Q: A tryptophan sits on a helix of the target, in a site that extends across loops and strands. The protein is YdaF, a putative ribosomal N-acetyltransferase from Gammaproteobacteria, and its partner is a 79-residue minibinder.

The target sequence is: MQQIIESHRLILRPFSLADAKHVAELAGDKQISEMTANIPYPYSISDAENWIRTHETLFLSGKGVVYAIVLKATSEVIGAISFPKLENGLGILGYWLGVPYWGSGYATEASKSLISFSKEHYGLTKLQVMHLVGNERSKSVIKKLGIKYVGDQVNRMQGKEREVSVYMSEV

The starting binder is: QKRYSFSEDLTEEEKEAFLKEFLKRLKEEGLSEEAEAAEEADKAVFFKILIEEEEKRGSLTYDQILSIFRKSFSFLYFV

What kind of evidence do we have?

A: Every structure and outcome here is predicted, and none is measured. Each trial mutates the incumbent, the best binder so far, and is compared with it.

Q: What happens with Phe75 to His and Leu76 to Phe?

A: The pair is predicted to be harmless but brings no gain, so the starting design stays. Both original residues, in the binder's tail loop, only graze the target's Asn38. His75 rests against the target's Pro84, while Phe76 merely brushes Asn38 and Pro84.

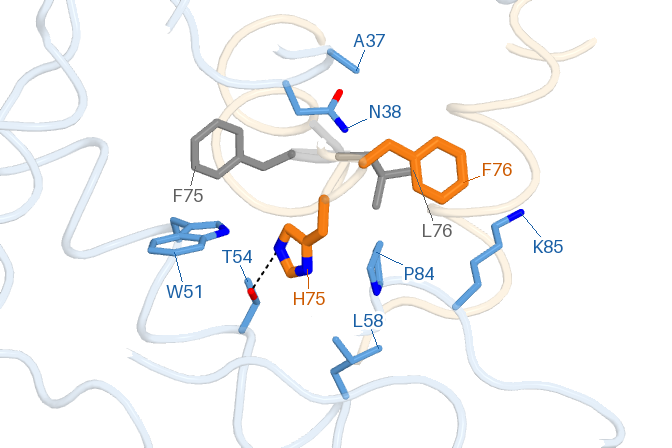
Phe75 to His and Leu76 to Phe, with old side chains in gray, new ones in orange and target residues, including Asn38 and Pro84, in blue. In every panel, a dashed line is a polar contact in that particular model; the text counts only contacts that most of the models share.

Q: And Ser72 to Tyr with Leu76 to Gln?

A: That ranks worse. Ser72, in binder helix 4, lies against the target's Asn50 and has a backbone hydrogen bond with Thr54. Tyrosine keeps these and reaches the target's Asp47 and the tryptophan, Trp51, while Gln76 meets its Ile39, Trp51 and Trp96. But the binder shifts, and helix 3 loses contacts with the target's Ser46, Arg53 and Thr54. The local gains may come at the expense of the overall fit.

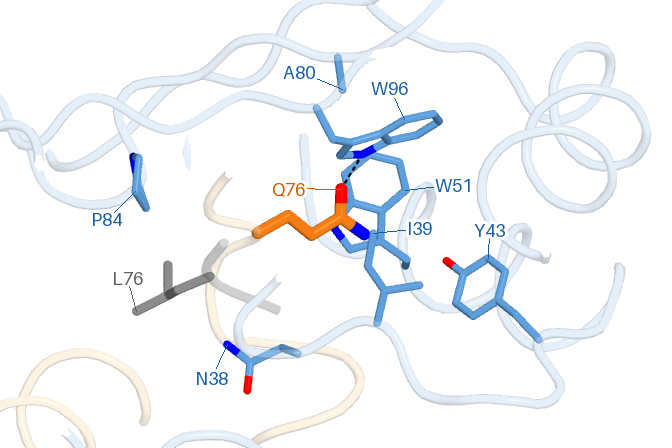
Leu76 to Gln, near the target's Ile39, Trp51 and Trp96.

Q: What about Ile49 to Leu with Ser72 to Asn?

A: It ranks far worse. Ile49, in binder helix 3, and Ser72 both lean on the target's Asn50. The mutant cannot be placed reliably, so there are no new contacts to interpret, and neither mutation can be singled out.

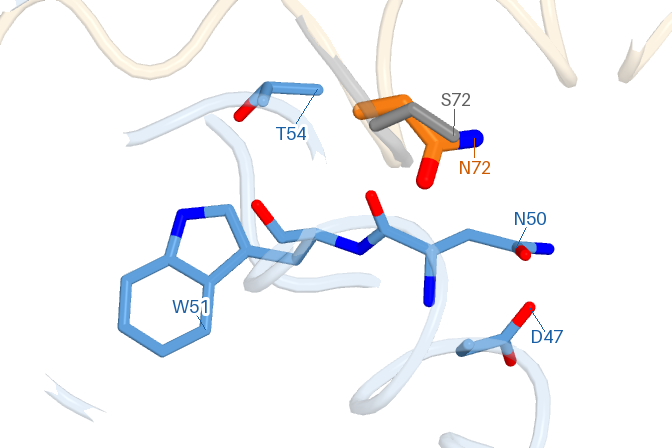
Ser72 to Asn, with the target's Asn50, Trp51 and Thr54.

Q: How does Phe78 to Tyr fare?

A: It is predicted to improve binding greatly and becomes the incumbent. Phe78, in the tail, sits against the target's Ile92, Met130 and Met157. Tyrosine keeps the methionines, trades Ile92 for Asn38 and Val164, hydrogen-bonds to Asn155 and pairs its backbone with that of Tyr95. The likely advantage is a ring that suits the nonpolar surface, tipped with a hydroxyl that suits its polar edge. Elsewhere, binder Lys71 gains hydrogen bonds with the target's Pro42 and Tyr43, and binder Glu29 with its Arg156.

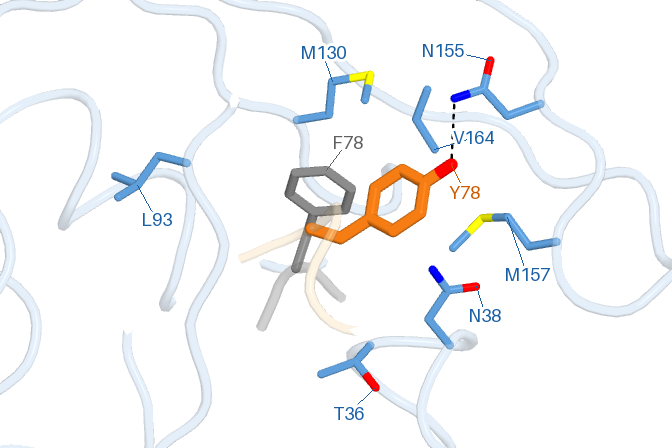
Phe78 to Tyr, among the target's Met130, Asn155, Met157 and Val164.

Q: What does Glu34 to Thr do?

A: It is predicted to be harmful. Glu34, in binder helix 2, only skims the target's Gln158 and Gly159, and threonine makes no lasting contact. So faint a contact does little to explain the loss.

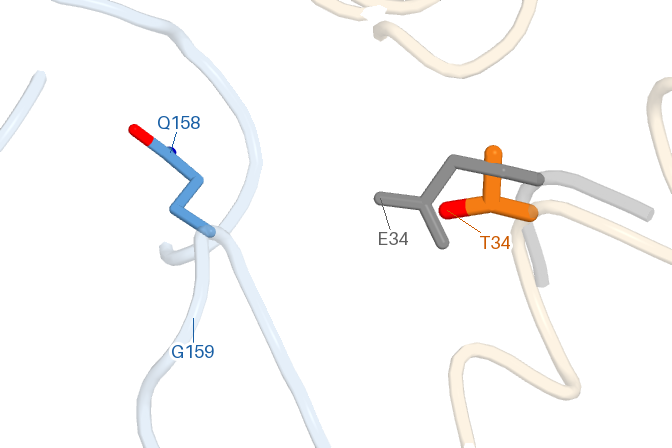
Glu34 to Thr, with the target's Gln158 and Gly159.

Q: And Leu31 to Glu?

A: It ranks about level and is not kept. This binder loop residue rests on the target's Arg156, and glutamate adds a salt bridge there. However, backbone hydrogen bonds from binder Glu29 and Ser72 to the target's Arg156 and Thr54 disappear, perhaps cancelling the benefit.

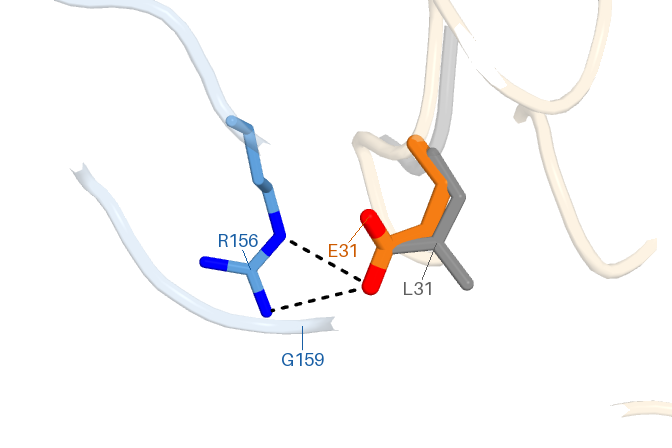
Leu31 to Glu, beside the target's Arg156 and Gly159.

Q: What comes of Glu53 to Asp with Phe73 to Glu?

A: Together they are predicted to destabilize the complex severely. Binder Glu53 hydrogen-bonds to the target's Ser46 and Asn50, and binder Phe73 covers its Thr54. No trustworthy arrangement emerges for the mutant. Shorter reach at 53 or a charge replacing the ring at 73 could be responsible.

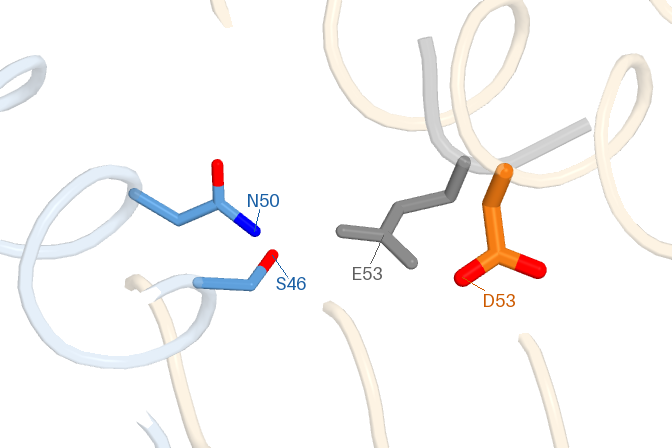
Glu53 to Asp, with the target's Ser46 and Asn50.

Q: How about Val45 to Gln with Arg70 to Ile?

A: This trial ranks far worse. Val45, in binder helix 3, touches the target's Thr54 and Thr57, whereas glutamine touches Arg53 and Thr54. In helix 4, Ile70 keeps arginine's contact with the target's Gln158 and adds Pro40. Contacts around the target's Arg156 also rearrange, and the cause remains unclear.

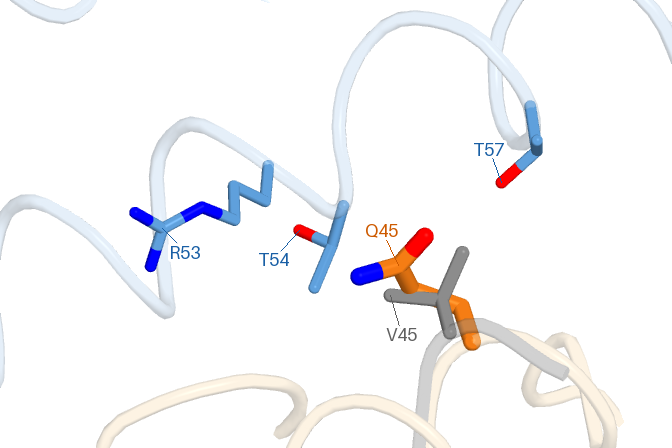
Val45 to Gln, facing the target's Arg53, Thr54 and Thr57.

Q: And Glu52 to Asp?

A: It ranks better and is carried forward. Either acid, on binder helix 3, forms a salt bridge with the target's Arg53, and binder Leu31 now leaves the target's Arg156. The shorter side chain may give up less freedom in forming the bridge, but the contacts show no clear reason for the gain.

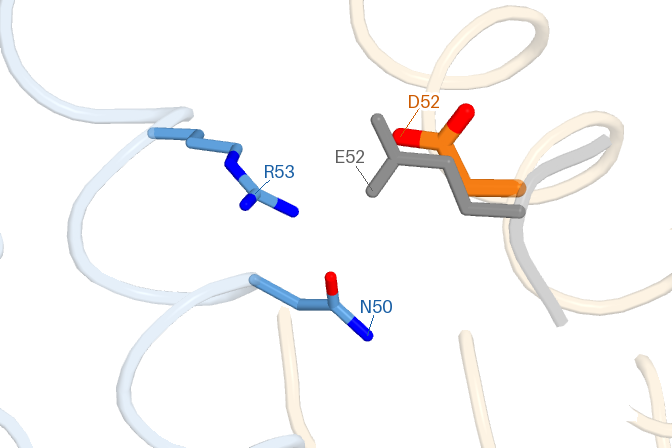
Glu52 to Asp, next to the target's Asn50 and Arg53.

Q: What follows from Lys71 to Leu with Phe75 to Tyr?

A: They are predicted to impair binding sharply. Lys71, in binder helix 4, forms a salt bridge with the target's Asp47, has hydrogen bonds with Pro42 and Tyr43, and lies along Pro40. Leucine retains only Pro40. Binder Phe75 by now nestles among the target's Asn38, Ile39, Pro40, Tyr43 and Trp51. Tyrosine keeps Trp51 but moves toward Thr54, Val66 and Pro84. Its new contacts apparently cannot make up for what the pair loses.

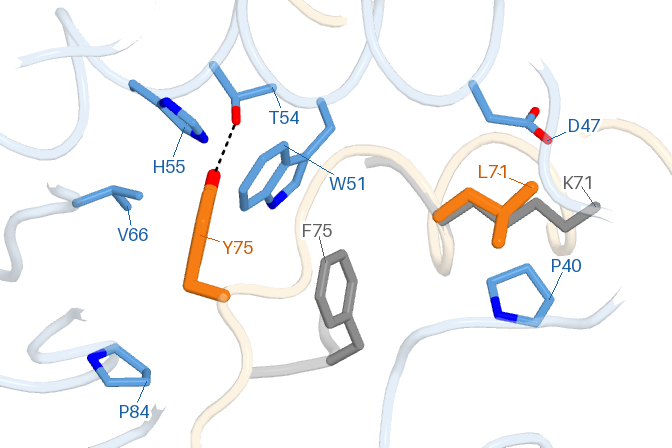
Lys71 to Leu and Phe75 to Tyr, with the old binder overlaid on the new pose, near the target's Pro40, Asp47, Trp51 and Thr54.

Q: What about Leu76 to Gly with Tyr77 to Arg?

A: The pair is predicted to stabilize the complex, and both join the incumbent. Going into this trial, Leu76 lies on the target's Gly94, Tyr95 and Trp96, and Tyr77 on its Pro84 and Ile92. Gly76 and Arg77 each make a backbone hydrogen bond with the target's Asn38, and arginine keeps Pro84. Glycine's flexibility may let the tail settle differently, though neither mutation is tested alone.

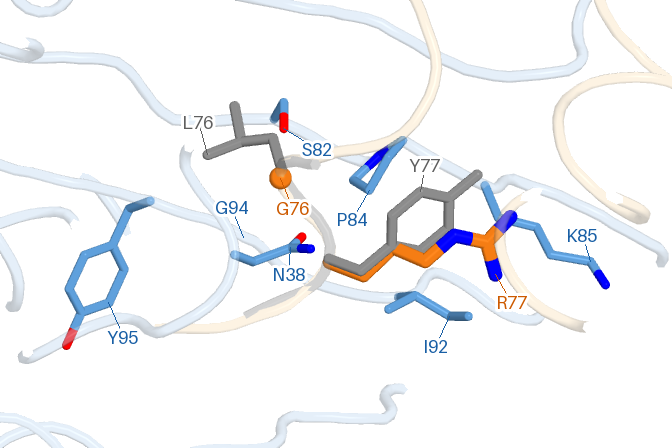
Leu76 to Gly and Tyr77 to Arg, with the target's Asn38, Pro84, Ile92 and Tyr95.

Q: And Arg70 to His with Ser72 to Gln?

A: That ranks far worse. His70 stays on the target's Gln158 and adds hydrogen bonds to it and to Asn38. Gln72 swaps serine's bond with the target's Thr54 for one to the Trp51 backbone. Meanwhile, binder Asp52, Glu53 and Lys71 lose their respective links to the target's Arg53, Ser46 and Pro42. As with tyrosine, a larger residue at 72 may unseat its neighbors.

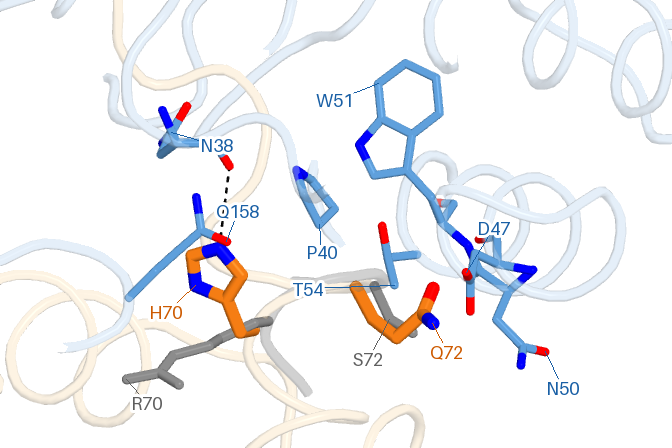
Arg70 to His and Ser72 to Gln, near the target's Asn38, Asn50, Trp51 and Gln158.

Q: How do Asp52 to Gln and Tyr78 to Phe fare?

A: They are predicted to be very harmful. Neutral Gln52 loses the salt bridge with the target's Arg53. Phe78 keeps tyrosine's packing and backbone pairing but cannot hydrogen-bond to the target's Asn155. This fits a role for both the charge and the hydroxyl, without separating them.

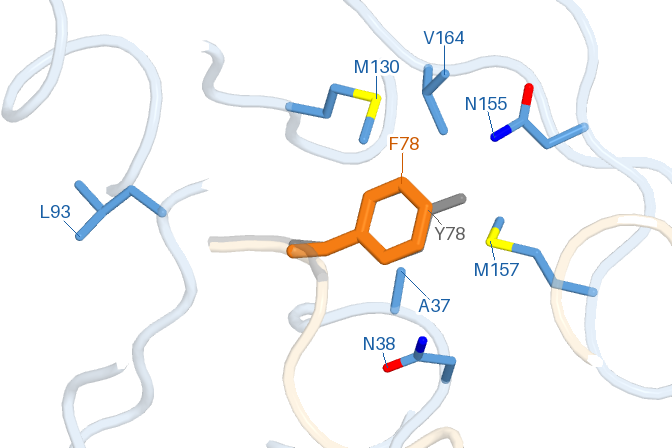
Tyr78 to Phe, among the target's Met130, Asn155 and Met157.

Q: What does Arg70 to Tyr do?

A: It ranks worse. Both side chains rest on the target's Gln158, so the contacts leave the difference unexplained.

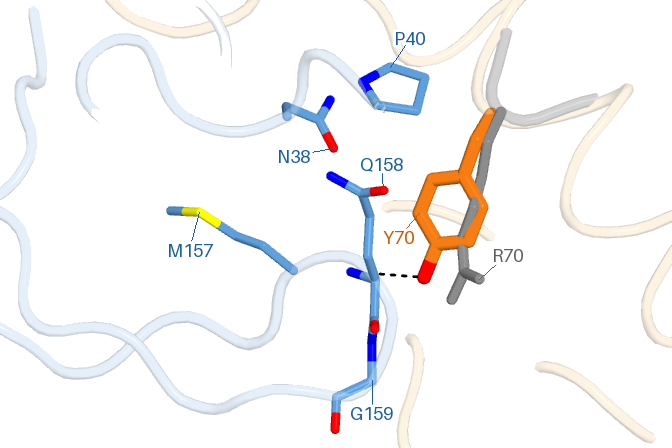
Arg70 to Tyr, with the target's Pro40 and Gln158.

Q: And Lys48 to Arg with Tyr78 to Arg?

A: The combination is predicted to impair binding. Binder position 48, in helix 3, makes no persistent contact either way. Arg78 still reaches the target's Met130, Met157 and Val164 and adds Leu132, but gives up Asn38 and the hydrogen bonds with Asn155 and Tyr95. That makes position 78 the likelier cause.

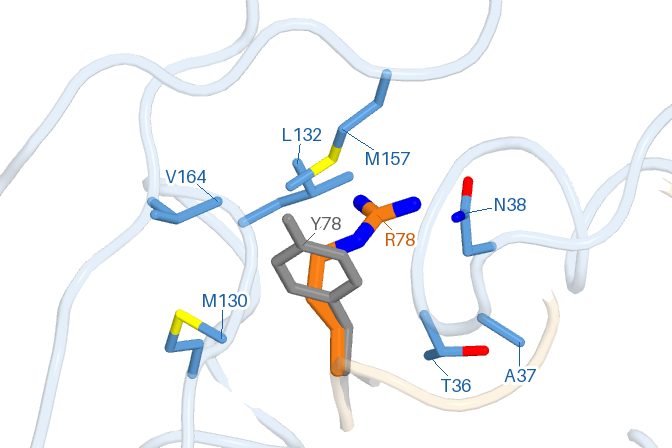
Tyr78 to Arg, among the target's Met130, Leu132, Met157 and Val164.

Q: What happens with Lys71 to Phe?

A: It is predicted to destabilize the complex. The ring still touches the target's Pro40 and Asp47, but lysine's salt bridge with Asp47 and hydrogen bonds with Pro42 and Tyr43 are gone. Packing alone seems a poor substitute for a positive charge beside this acid.

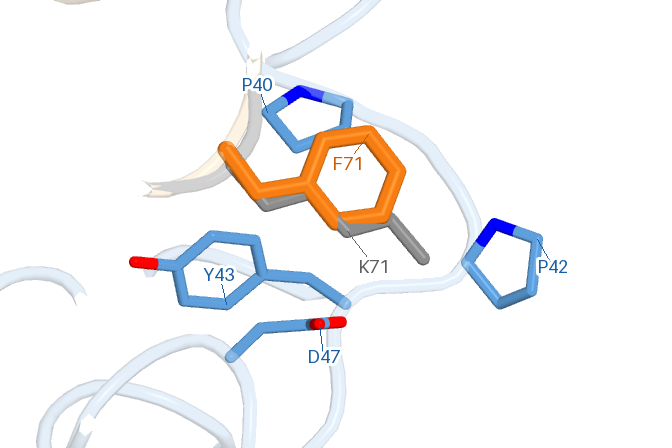
Lys71 to Phe, beside the target's Pro40, Pro42, Tyr43 and Asp47.

Q: How about Glu34 to Arg?

A: It ranks far worse. Glutamate grazes the target's Gln158 and Gly159, and arginine its Met157 and Gln158, which explains little. Since neutral threonine also loses ground, longer-range electrostatics may favor an acid here.

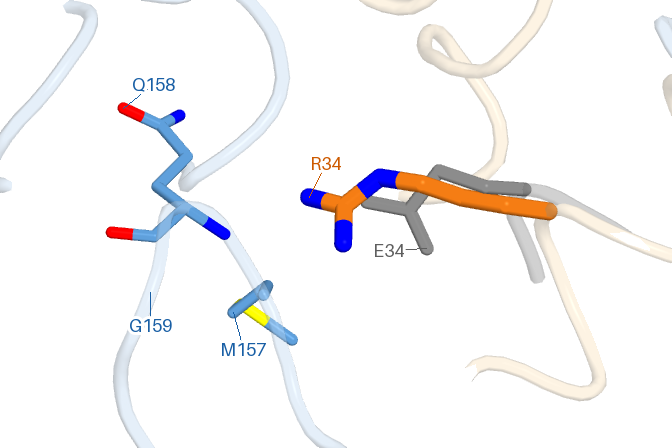
Glu34 to Arg, near the target's Met157, Gln158 and Gly159.

Q: Which design is best overall?

A: The one carrying Glu52 to Asp, Leu76 to Gly, Tyr77 to Arg and Phe78 to Tyr. It ranks far better than the start, and its interface is predicted with confidence.

Its sequence is: QKRYSFSEDLTEEEKEAFLKEFLKRLKEEGLSEEAEAAEEADKAVFFKILIDEEEKRGSLTYDQILSIFRKSFSFGRYV

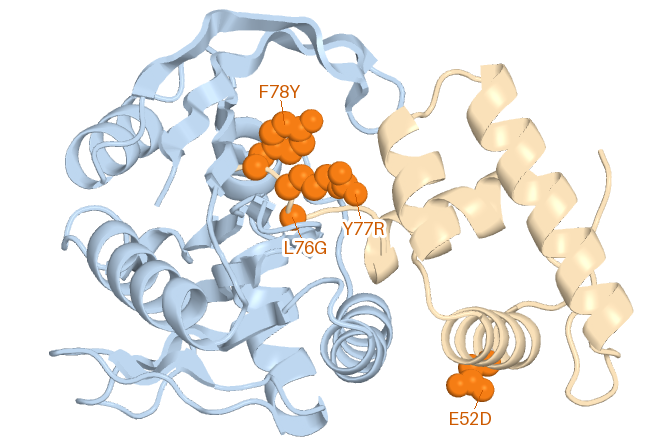
The whole final complex, with the target in pale blue, the binder in pale orange and side chains that differ from the start as orange spheres.

Q: So what does this target want from a binder?

A: Most clearly, the predictions favor tyrosine at binder position 78, with its ring against the target's Met130 and Met157 and a hydrogen bond to Asn155. They also favor Gly76 and Arg77 as a pair, bonded through the backbone with the target's Asn38. On either side, binder Phe75 sits by the target's Trp51 and binder Val79 against its strands.

Along the binder's helices, they favor lysine at 71 for the target's Asp47 and a short acid at 52 for its Arg53. They support keeping binder Glu34 and Arg70, although the contacts do not show why. Binder Val45, Ile49, Glu53, Phe73 and the small Ser72 also look worth keeping, on the evidence of paired mutations only.

The predictions argue against nonpolar residues at 71, larger ones at 72 and replacing the tyrosine at 78. Above all, they favor new contacts that leave the existing salt bridges and hydrogen bonds in place.